The target is DNA-3-methyladenine glycosylase I from Rothia.

Target sequence: MIEIHLQQTHKYAPSLARPRWVRGELTETYYRKEWSQVSLVQEEIFEQLCLLTFQVGLGFETVLKHRSAIATALCNFDLDALANLTDEDLIKICMDPAVIRNLQKFRACRDNAQIIVKHEINLAQIFMDTFENYPTVSDYESLPQYCEESIELAKELTGLGIKFWGPTVLCSVAQALGLIRVIEEN

Starting minibinder: VEELRKAIRILKIMIDEKRLLKIKYVKEGNKKAYRRVSRIQKALVDALVEVEDMLAEELKKEEAQQ

All structures and binding effects described here are computed, and it would take experiments to confirm them.

Predicted affinity for E52A: a large decline from the template, which is the best design so far. E52, on the binder's second helix, lies against target L16 and forms salt bridges with target R18 and R32. With alanine there, no reliable pose emerges. The acid probably anchors this helix at a positively charged patch that a methyl group cannot engage.

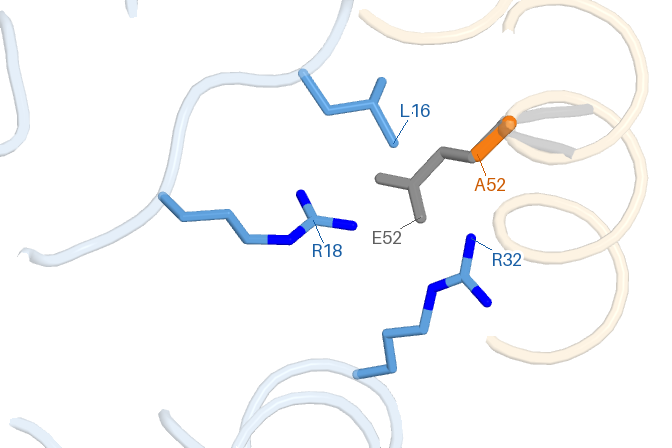
E52A laid onto the template's pose near target L16, R18 and R32, with the old side chain gray, the new one orange and target residues blue. Throughout, dashed lines are the polar contacts of just the one model drawn; a bond that most other predictions lack is treated as absent in the text.

By the prediction, D46Y is a non-event for binding. D46, also on helix 2, pairs with target K33, whereas the tyrosine finds no lasting partner. This salt bridge appears to be dispensable, and the template keeps its aspartate.

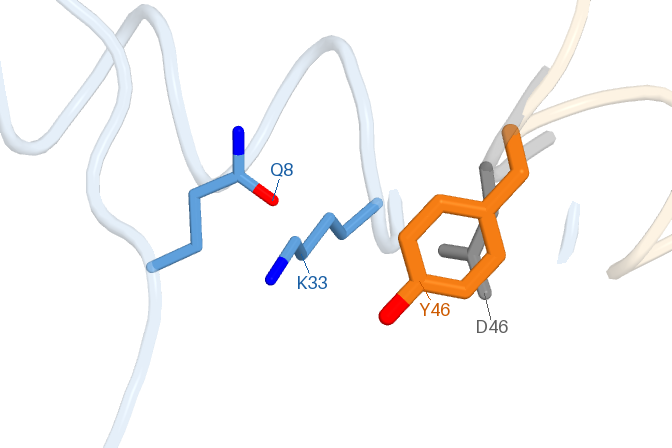
D46Y with target Q8 and K33.

After L59M, the binder is predicted to bind as before. Toward the end of helix 2, the leucine rests on target S15, while the more flexible methionine only grazes target A13. Close packing here seems to count for little.

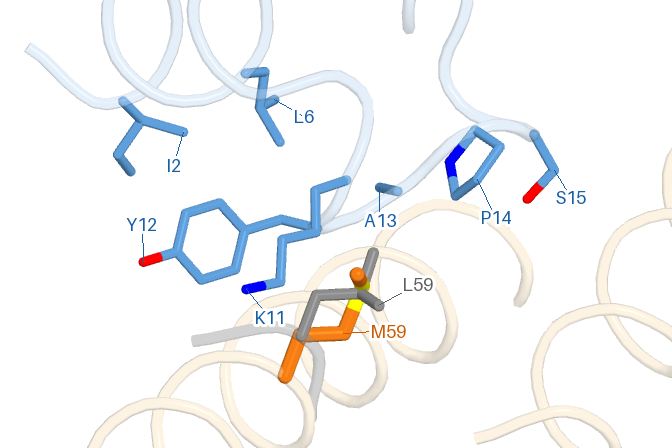
L59M with target residues including Y12, A13, P14 and S15.

Following I23M, the binder is expected to hold the target about as tightly as the template does. I23, on helix 1, contacts target L179. Methionine extends to target M128 and E132 as well, and binder V45 picks up target Q37. The wider reach brings no advantage, perhaps because holding a flexible chain in place has a cost, and the substitution is not kept.

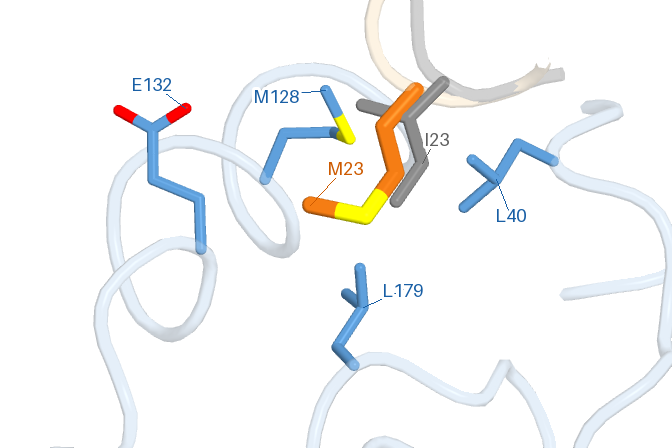
I23M with target L40, M128, E132 and L179.

Predicted affinity for R19E: a steep decline. R19, on helix 1, packs against target G178 and R181, despite sharing the latter's positive charge. Glutamate might seem the more natural neighbor for R181, yet the mutant cannot be placed on the target with confidence. The arginine's length and packing may matter more than the repulsion.

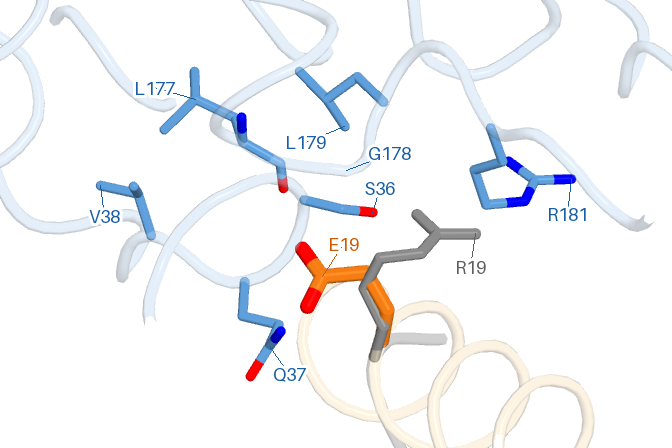
R19E with target residues including S36, G178 and R181.

As modelled, D16E is neutral for binding. D16, on helix 1, forms a salt bridge with target R181 and touches target I183. The longer glutamate keeps the bridge but leaves I183, and the pose shifts. Binder Y34 and V49 gain packing on target S39 and K33 respectively, while binder E52 loses its bridge to target R18. These changes may cancel out.

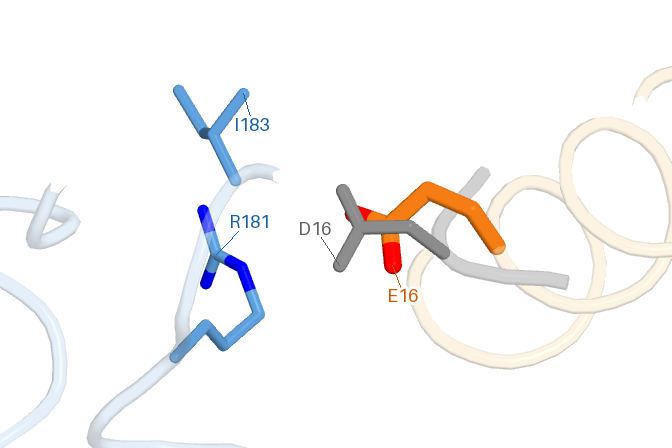
D16E with target R181 and I183.

After R5H and E62D together, the binder is expected to bind much as it did. Near the start of helix 1, R5 hydrogen-bonds to the backbone of target S15. Histidine also bonds to S15 and lays its ring against target Y12 and A13. On helix 2, E62 has no stable contact and D62 merely brushes target Y12. Binder V45 again meets target Q37, but the added contacts yield no net benefit.

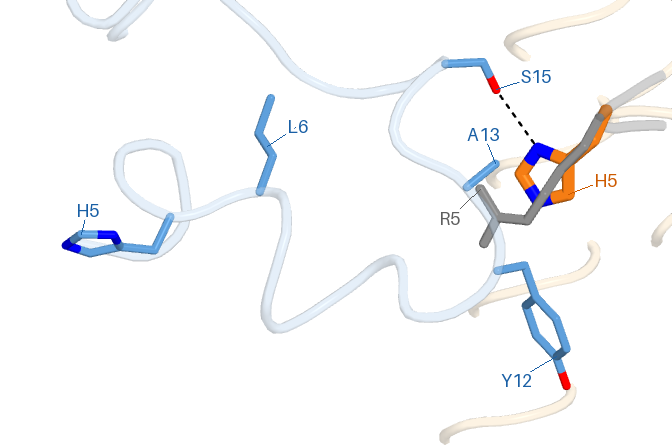
R5H with target residues including Y12, A13 and S15.

Following E62Q, the binder is predicted to match the template. Neither the acid nor its neutral amide engages the target steadily, which probably explains why the charge makes no difference.

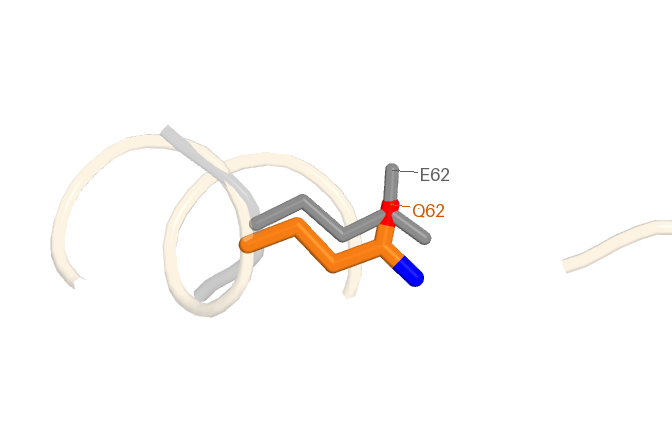
E62Q with the old binder laid onto the new pose, and no target residue near enough to draw.

Predicted affinity for E52D: a decline from the template. Aspartate retains the packing on target L16 and the salt bridges to target R18 and R32, but it also sits near the like charge of target E28. That repulsion, or a poorer fit from the shorter side chain, could explain the drop. Keeping the negative charge is apparently not enough.

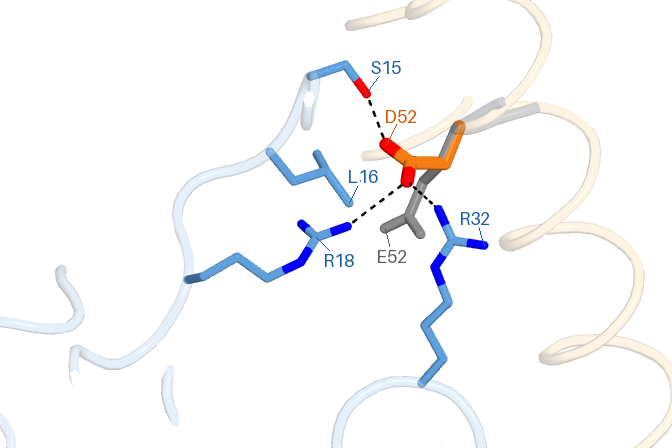
E52D with target S15, L16, R18 and R32.

By the prediction, D16E with E52P is a major loss for binding. In the template these positions pair with target R181 and with target R18 and R32, respectively, and the mutant has no trustworthy pose. Since D16E alone is tolerated, proline is the likelier cause. It removes the acid, as alanine does, and lacks the backbone NH that a helix needs.

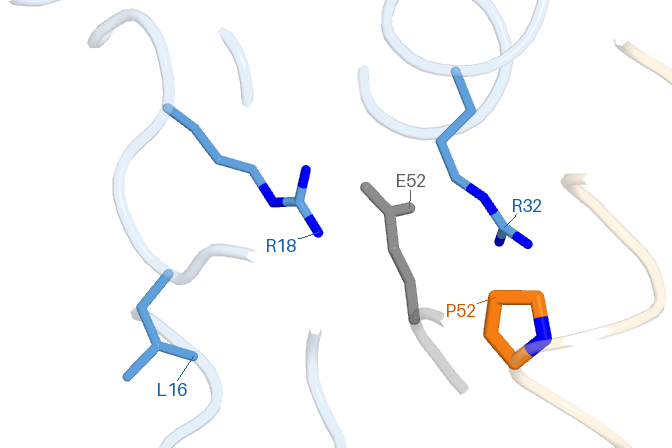
E52P with target L16, R18 and R32.

After D46E and D53E, both on helix 2, the binder is predicted to bind as before. E46 gives up the salt bridge to target K33, whereas E53 preserves the one to target R32, and binder D16 gains packing on target R181. The result agrees with D46Y in suggesting that the K33 pairing is optional. The original template stays.

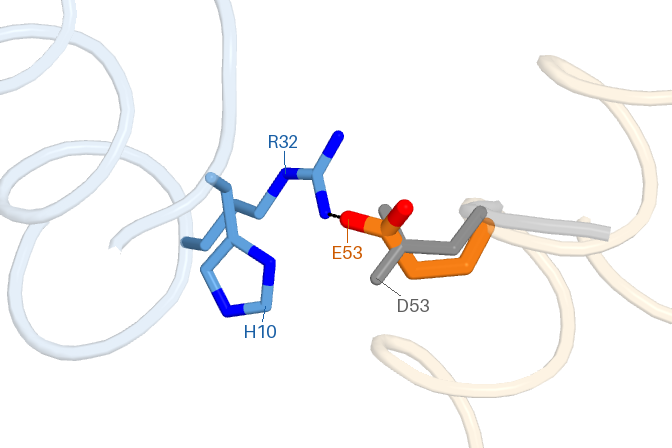
D53E with target H10 and R32.

Following I23F, the binder is expected to bind the target far more tightly. Where isoleucine reaches only target L179, phenylalanine packs against target L40, M128, G178 and L179. Binder K22 loses its hydrogen bond to the backbone of target Q37, apparently an affordable price. A broad, rigid ring probably fills this largely hydrophobic site better than either isoleucine or methionine. This mutant becomes the template.

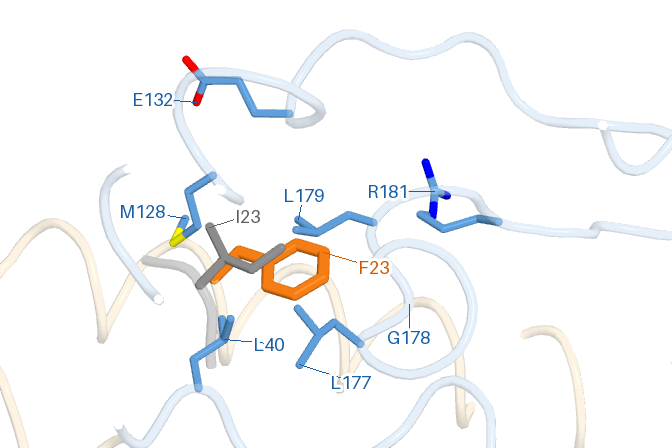
I23F with target residues including L40, M128, G178 and L179.

Predicted affinity for K12R: a decline from the new template. K12, on helix 1, forms a salt bridge with target E184 while lying near the positive charge of target R18. Arginine keeps both relationships and adds a hydrogen bond to the backbone of target S15, but binder V26 loses contact with target M128. The bulkier group may disturb how the helix sits.

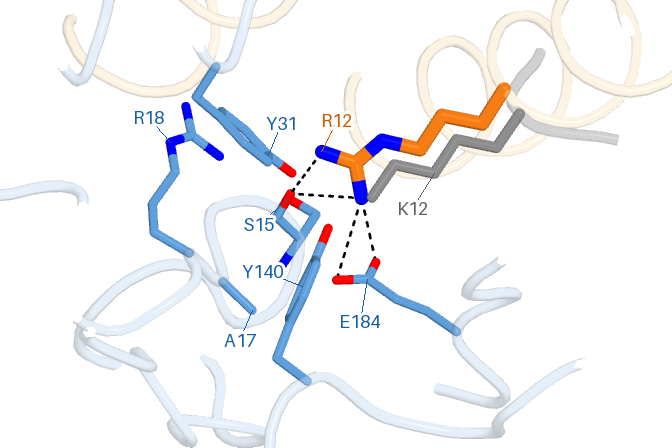
K12R with target residues including S15, R18, Y140 and E184.

As modelled, R9L with V45L is neither a gain nor a loss for binding. On helix 1, leucine gives up the hydrogen bond and packing that R9 makes with target N186. On helix 2, L45 settles against target Q37, which valine only skims. The pose shifts, bringing binder D16 against target R181 and binder A56 against target L16, and easing the charge conflict between binder R19 and target R181. Gains and losses may offset each other, and neither substitution is kept.

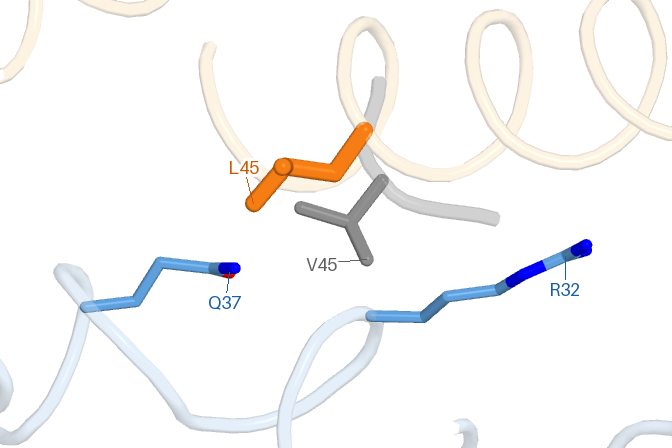
V45L with target R32 and Q37.

After K12R and D16E together, the binder is predicted to bind more loosely. The salt bridges to target E184 and R181 survive, but position 16 leaves target I183 and the pose moves. Binder R19 trades its hydrogen bonds to target S36 for one to the backbone of target G178, and binder L20 comes off target R181. New contacts from binder K22 to target Q37 and binder Y34 to target S39 do not appear to compensate. K12R also fares worse alone, so it is the main suspect.

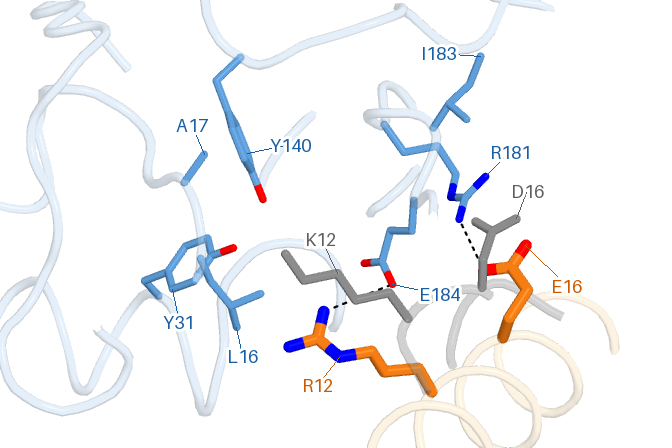
K12R and D16E with target residues including R181, I183 and E184.

Following V49T and E63I, both on helix 2, the binder is predicted to bind more tightly than the template. Threonine resembles valine in shape, adds a hydroxyl, and lies against target R32 just as valine does. Position 63 has no steady target contact as either glutamate or isoleucine. The contacts do not explain the gain, and neither substitution is tested alone. Both are carried forward.

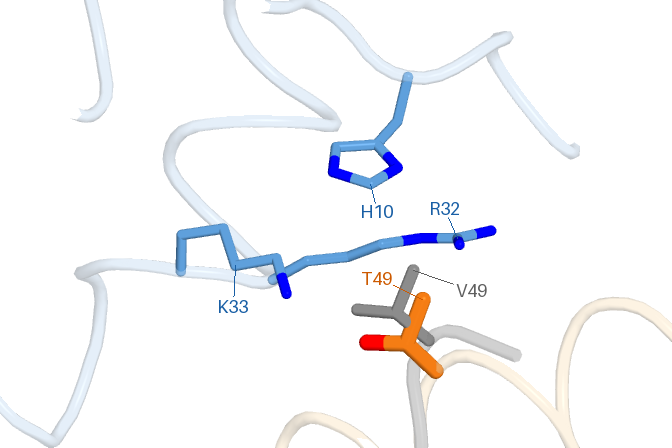
V49T with target H10, R32 and K33.

The best design overall combines I23F, V49T and E63I. It has a confidently modelled interface and is predicted to bind far better than the starting minibinder.

Final sequence: VEELRKAIRILKIMIDEKRLLKFKYVKEGNKKAYRRVSRIQKALVDALTEVEDMLAEELKKEIAQQ

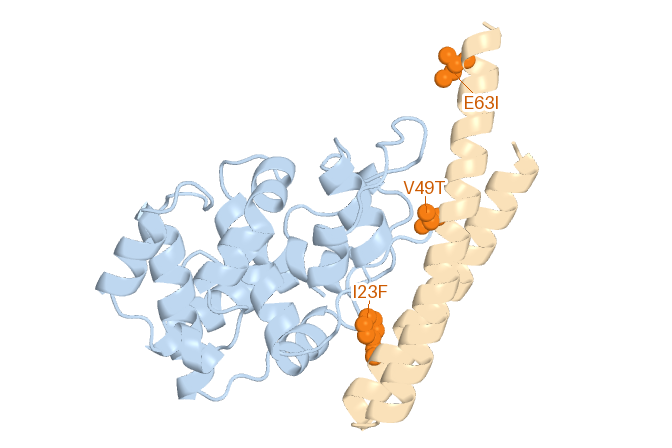
The final complex, with the target pale blue, the binder pale orange and the side chains that differ from the start as orange spheres.

For this target, the predictions favor a hydrophobic core with well-fitted charged residues around it. On binder helix 1, position 23 does best with phenylalanine, which covers target L40, G178 and L179 in the final model, while binder V26 and K27 lie against target M128. Position 19 favors arginine over glutamate, packing on target G178 and R181 and hydrogen-bonding to target S36. Position 12 prefers lysine for pairing with target E184, and either acid at position 16 can pair with target R181.

On helix 2, the predictions favor glutamate at position 52, beside target L16 and R18. An acid at position 53 pairs with target R32, and threonine at 49 rests on that same arginine, though its benefit is seen only together with I63. Positions 46, 59 and 62 tolerate the changes tried, as do 5, 9 and 45 in double mutants.

The substitutions to avoid are alanine, proline or even aspartate at 52, glutamate at 19, and arginine at 12. Extra contacts alone are a poor guide, since several mutants add them without any predicted gain in affinity.